The target is a DUF3168 domain-containing protein from Alcaligenaceae, possibly a single domain of it.

Target sequence: MKTRVQLYVEGVRAALRAAPGFPAKVEDSPVRAHTFVQDRVITVQPGSETVTEGATPRVNRVREIHLLVHTAGDNGLDLSESIFGAAHPIVMSFSGPGLVQVQELRTDEPRYANGDLERQVITKRYLFYYQTADDSLSE

Starting minibinder sequence: SQAAVKEEVNQERLEWIKEEYEFFVEDVEELLQEIEESGSEEDREEKMKEIQELTQLFMEFVMEQLQEMMQ

Computed backbone of the complex, before any changes:
Amino acid sequence: MKTRVQLYVEGVRAALRAAPGFPAKVEDSPVRAHTFVQDRVITVQPGSETVTEGATPRVNRVREIHLLVHTAGDNGLDLSESIFGAAHPIVMSFSGPGLVQVQELRTDEPRYANGDLERQVITKRYLFYYQTADDSLSE
Amino acid sequence: SQAAVKEEVNQERLEWIKEEYEFFVEDVEELLQEIEESGSEEDREEKMKEIQELTQLFMEFVMEQLQEMMQ
């Protein structure tokens, strides 16, 4: 049984892959994304979660979902902006079971690979507001 | 409760580690097969370095997840 968050992460990955002309490779593995020598890769990973009080028997949950864009070369930051420009409307329009709202949270400062200043990683964080039963992550 | 939420998030982190481990095993097995098939000691040494780098990246990922679970 997959949790609702697992469905959202997989669903966002699938939506990005399905977008015509999406300007990056969608990679499931954060480790593989670091090993690729490519101009542009995006990963989707779940982050931290906060539980907020809801109406019994439902629990309101707020989960960070992170999009990490890996770029290389002198134009890497410009490429990152282009990739996020394509991804953002897809994430903001995403829907799934129990999903109430998607909200943009923040974009982190760029991170650079050790020993290779021309490889950049930028993380954009989203909040997925969703509900479950109090005793389930799937329902 | 905060304890119940943390436990559920930790279970998801463990699932992430498991998924990443499966990718890691796939990649190492492919590299080991390439080493077995290589006719060049230099090529085999390069692929061994690739395995070492991949292992380091995987271990760093696992340590990061474990540190988040221990908070």

All structures and binding effects described here come from calculation, not experiment.

The first variant makes the swap Glu50Leu in the binder's second helix, where the glutamate has no lasting contact with the target. The swap is predicted to strengthen binding. Leu50 grazes the target's Thr35 and Phe36, and the binder's Leu54 now rests against Phe36 too. A nonpolar side chain probably suits the edge of this aromatic ring better than a charged one. This variant becomes the reference, the design on which further swaps are made and against which they are judged.

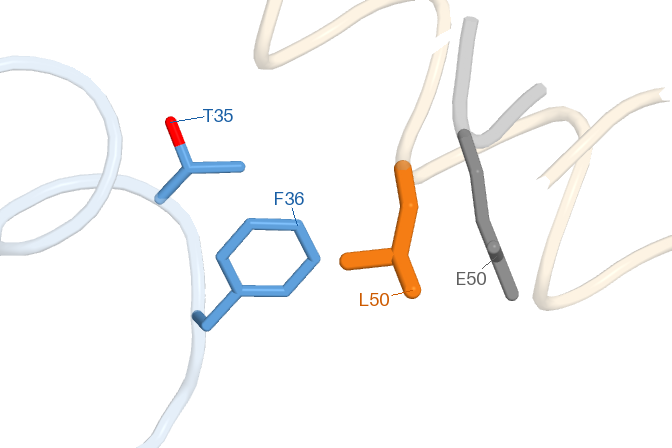
Glu50Leu, with the old side chain in gray, the new one in orange and the target's Thr35 and Phe36 in blue. Here and below, any dashes link polar atoms that lie close in one sampled model; a bond that most other predictions lack is treated as absent in the text.

Leu57Asn, on the same helix, replaces a leucine lying against the target's His34 and Thr35. Predicted binding is improved, and the swap joins the reference. Asn57 stays against His34 and adds a hydrogen bond to Thr35, which suggests that a small amide serves these polar neighbors better than a hydrocarbon.

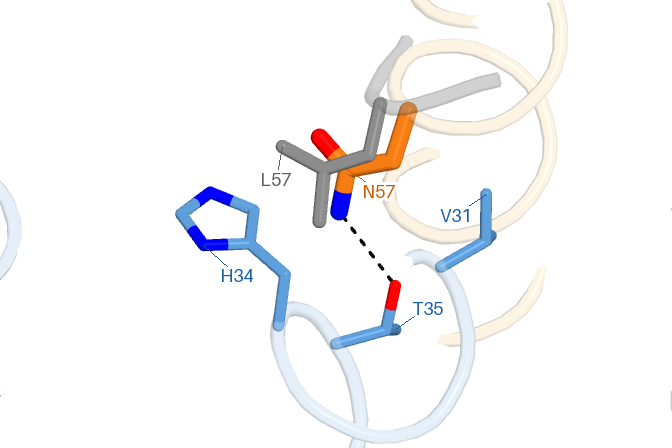
Leu57Asn beside the target's Val31, His34 and Thr35.

The next variant pairs Glu8Ile with Asn57Arg. Glu8, on the binder's first helix, touches the target's Ser136 and Leu137 and hydrogen-bonds to the Leu137 backbone, while Asn57 holds its bond to Thr35. The pair is disfavored by the calculation and dropped. Ile8 still touches Leu137 and Arg57 still touches His34, but both hydrogen bonds are gone. Either loss could be responsible.

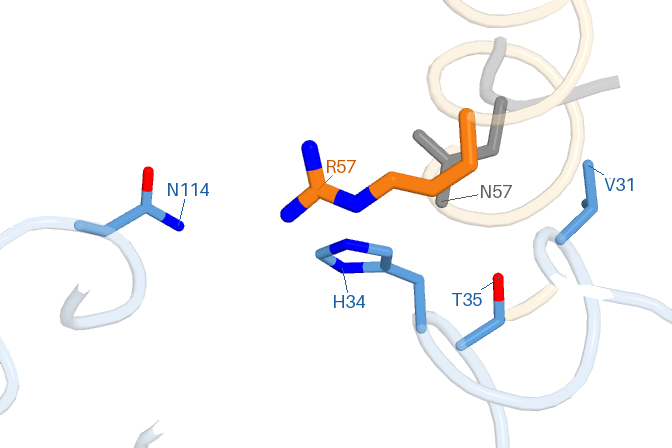
Asn57Arg with the target's Val31, His34, Thr35 and Asn114.

Ser1Glu alters the binder's first residue, which only brushes the target's Asp134. The swap is predicted to be neutral and is not kept. Glu1 gains contact with the target's Asp135 but brings a like charge near Asp134, and the effects may cancel. Elsewhere, the binder's Leu50 and Asn57 lose touch with the target's Phe36 and His34, respectively.

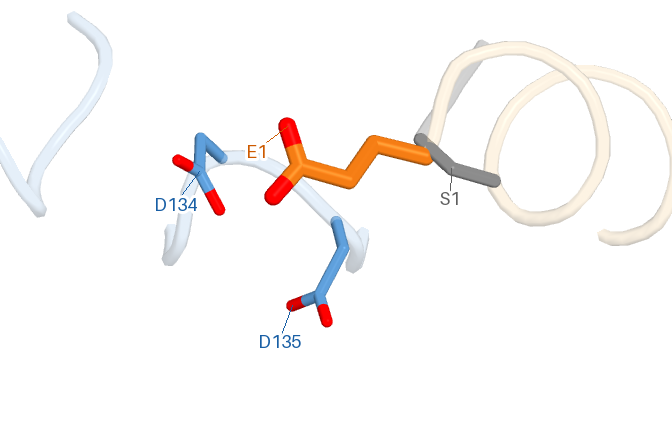
Ser1Glu near the target's Asp134 and Asp135.

Leu54Tyr enlarges a second-helix side chain that rests on the target's Thr35 and Phe36. Predicted binding is essentially unchanged, so Leu54 stays. Tyrosine keeps these partners and also reaches the target's Val31, but other contacts lapse, including that of the binder's Phe61 with the target's Pro30. The ring seems to fit at some cost to the surrounding packing.

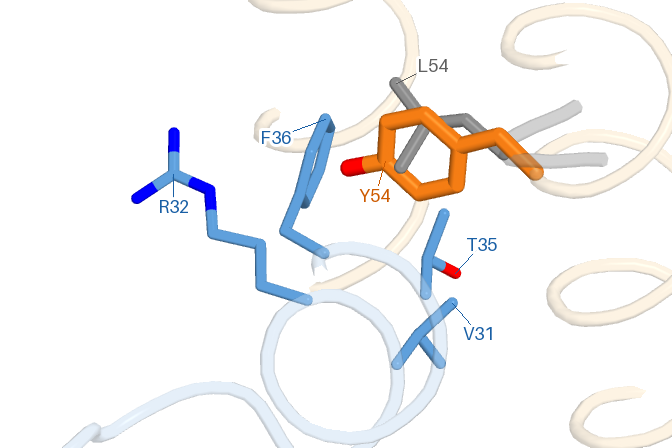
Leu54Tyr among the target's Val31, Arg32, Thr35 and Phe36.

Phe23Tyr and Glu45Met come together. Phe23, on the first helix, lies across the target's Asp28, Ser29 and Arg32, whereas Glu45, on the second, has no regular partner on the target. The combination is computed to be favorable, and both swaps enter the reference. Tyr23 retains the ring's contacts and hydrogen-bonds to Asp28, and the binder's Trp16 gains contact with the target's Gln6. Met45 stays clear of the target. The added hydroxyl is the likelier cause, though neither swap is tested alone.

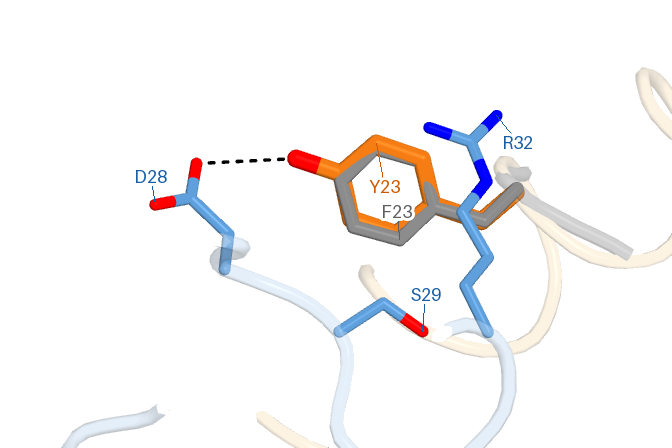
Phe23Tyr against the target's Asp28, Ser29 and Arg32.

Glu29Gln removes a charge from a first-helix position that does not engage the target. The calculation finds little difference, and the reference stands. Gln29 makes no stable contact either, which probably explains the indifference.

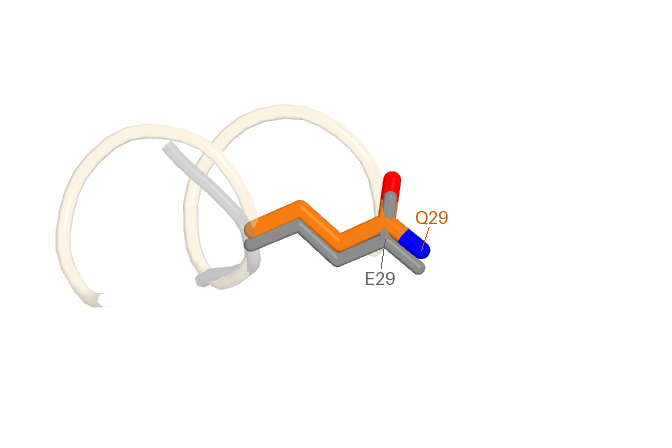
Glu29Gln, with no target residue close enough to be drawn.

Tyr23Asp puts a short acid in place of the ring that covers the target's Asp28, Ser29 and Arg32 and bonds to Asp28. Predicted binding is sharply reduced, and Tyr23 is retained. Asp23 only skims Arg32, and the binder shifts, with its Val5 and Glu8 losing contacts on the target's C-terminal tail. Aspartate probably cannot supply the ring's broad surface, and its charge may be unwelcome near Asp28.

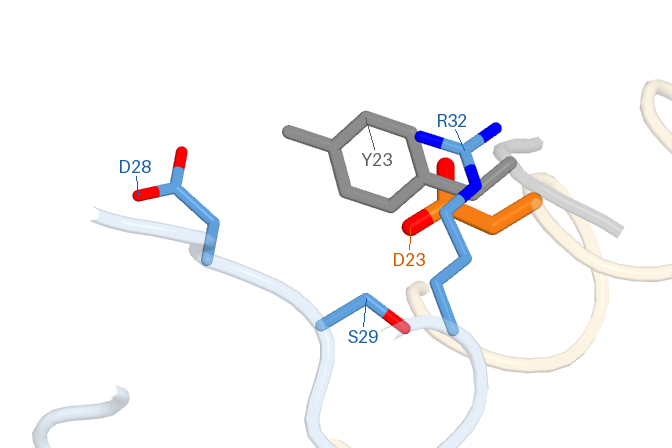
Tyr23Asp beside the target's Asp28, Ser29 and Arg32.

Tyr23Glu replaces the same ring with a longer acid, alongside Ile35Met at a first-helix position that has no consistent target contact. This variant is strongly disfavored by the calculation and is discarded. Glu23 forms a salt bridge with the target's Arg32, while Met35 finds no partner. The binder again shifts, making some new contacts but loosening its hold on the tail. Met35 may contribute, but the resemblance to Tyr23Asp suggests that a salt bridge cannot make up for the ring.

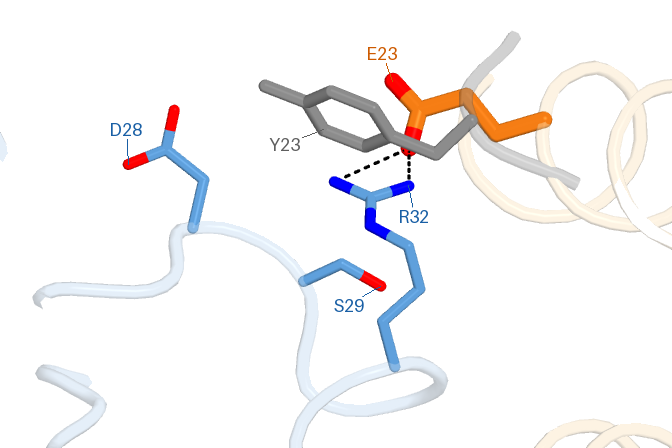
Tyr23Glu with the target's Asp28, Ser29 and Arg32.

Glu12Phe changes a first-helix residue that touches the target's Thr3 and Gln6 and forms a salt bridge with its Arg63. The swap is predicted to be deleterious and is left out. Phe12 sits against the target's Gln6 and Pro46, but the salt bridge disappears, as does the contact between the binder's Trp16 and Gln6. The new packing apparently does not repay the lost charge pair.

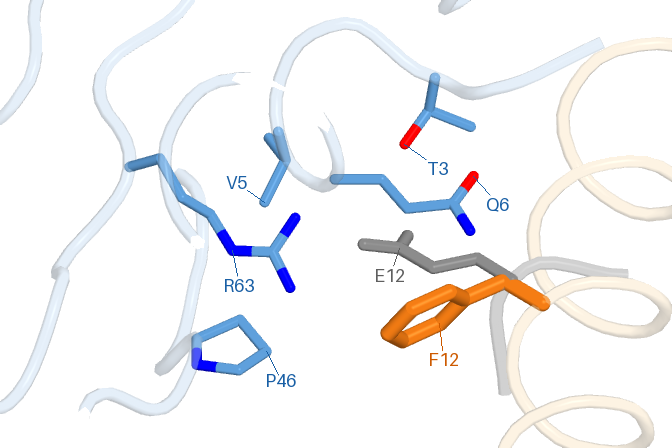
Glu12Phe among the target's Thr3, Val5, Gln6, Pro46 and Arg63.

Glu12Asp keeps the charge of that bridging glutamate but shortens it by one methylene. It is computed to be unfavorable, so Glu12 remains. Asp12 makes only faint contact with the target's Thr3 and Gln6 and no bridge to Arg63, and the binder's Glu8 loses a hydrogen bond to the target's Ser138. Reach seems to matter here as well as charge.

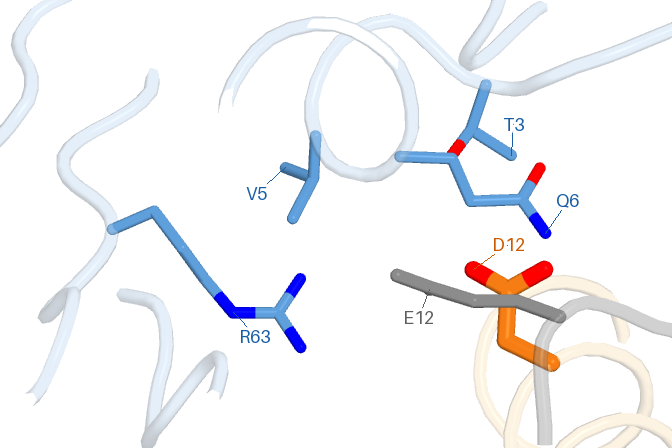
Glu12Asp near the target's Thr3, Val5, Gln6 and Arg63.

Glu15Ala trims a first-helix side chain that just grazes the target's Gln6. The predicted effect is neutral, and the swap is not adopted. Alanine makes similarly light contact, so the carboxylate probably adds little.

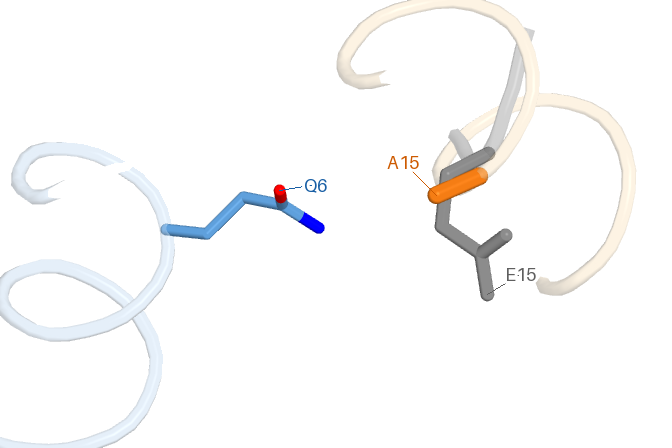
Glu15Ala next to the target's Gln6.

Asp27Phe and Leu31Met are combined on the first helix. Both original residues touch the target's Phe36, and Asp27 also lies against its Arg32 in a salt bridge. The pair is predicted to weaken binding greatly and is set aside. The binder can no longer be placed reliably, so no new contacts can be read. Trading a salt bridge for a bulky ring is a plausible cause, but the share of Met31 is unknown.

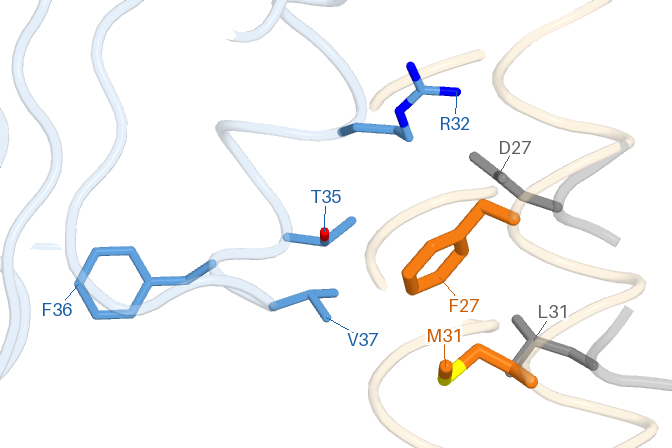
Asp27Phe and Leu31Met with the target's Arg32, Thr35, Phe36 and Val37.

Leu54Ala cuts back the leucine resting on the target's Thr35 and Phe36. Predicted binding is reduced, and the reference keeps its leucine. Ala54 lightly touches the target's Val31 and Thr35 and no longer reaches Phe36. Since tyrosine is tolerated here, the position appears to need enough bulk to meet that ring.

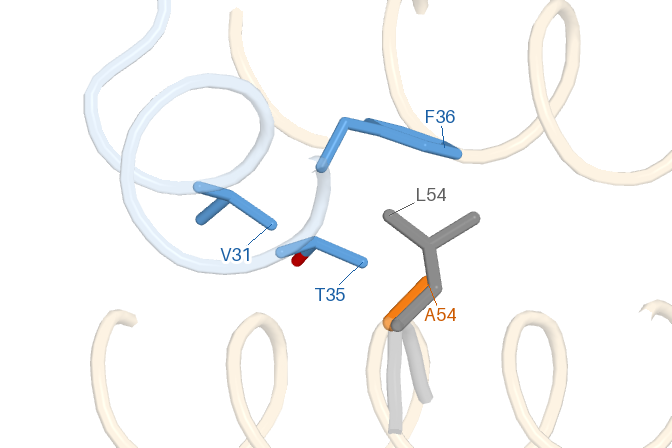
Leu54Ala beside the target's Val31, Thr35 and Phe36.

Glu12Lys reverses the charge of the residue that touches the target's Thr3 and Gln6 and pairs with Arg63. The calculation disfavors it, and it is not carried forward. Lys12 keeps the Thr3 and Gln6 contacts and hydrogen-bonds to the backbone of the target's Met1, but cannot pair with arginine. Phenylalanine, aspartate and lysine all forfeit that salt bridge, making it the likely common cause.

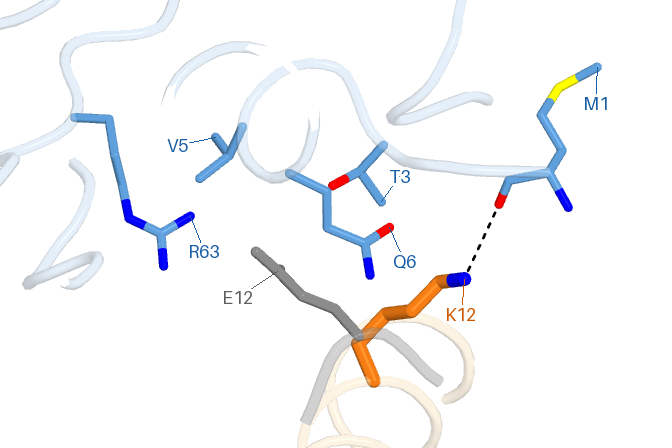
Glu12Lys among the target's Met1, Thr3, Val5, Gln6 and Arg63.

Glu20Lys reverses a charge in the middle of the first helix, where the glutamate hydrogen-bonds to the target's Ser29 and nestles against Ser29, Pro30 and Val31. The swap is predicted to be highly deleterious, leaving the reference as it was. The modelled complex becomes too uncertain to assign contacts. Lysine's ammonium group cannot accept a hydrogen bond as a carboxylate does, which may remove a central anchor.

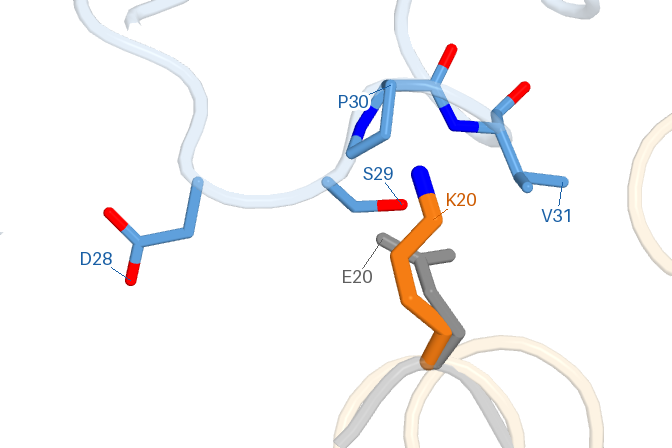
Glu20Lys, laid onto the reference's pose, with the target's Asp28, Ser29, Pro30 and Val31.

The best design overall carries Phe23Tyr, Glu45Met, Glu50Leu and Leu57Asn. Its interface is modelled with confidence, and its predicted binding is much improved over the start.

Final sequence: SQAAVKEEVNQERLEWIKEEYEYFVEDVEELLQEIEESGSEEDRMEKMKLIQELTQNFMEFVMEQLQEMMQ

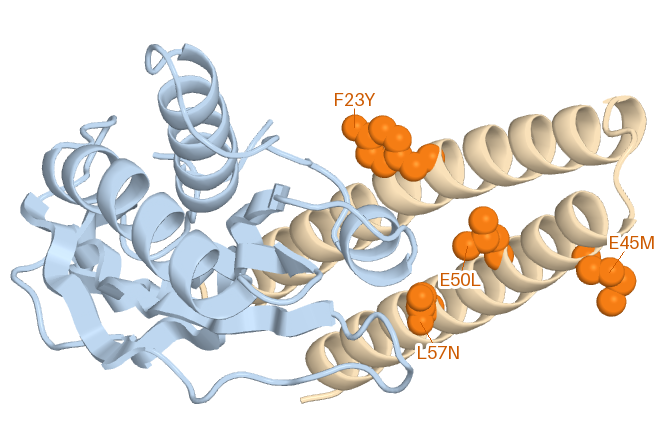
The final complex, with the target in pale blue, the binder in pale orange and the side chains that differ from the start as orange spheres.

The predictions favor a binder that closely complements the target from Asp28 to Phe36. On the binder's first helix, that means glutamate at 20 for Ser29 and an aromatic ring at 23, probably best as tyrosine bonded to Asp28. Glu26 and Asp27 pair with the target's Arg32, although neither is tested alone. On the second helix, the calculation prefers leucine at 50 and a side chain of leucine's size or larger at 54 for the target's Phe36, with asparagine at 57 for Thr35.

Toward the binder's N-terminus, position 12 calls for an acid long enough to reach the target's Arg63. The binder's Val5, Glu8 and Val9 hold the tail around Leu137 and its Trp16 meets Gln6 and Pro46, but their individual importance is untested. Positions 1, 15 and 29 tolerate the swaps tried.

The predictions argue against an acid at 23, lysine at 20, alanine at 54 and any swap that breaks the salt bridge at 12. They also disfavor Glu8Ile with Asn57Arg, and Asp27Phe with Leu31Met, at least as pairs.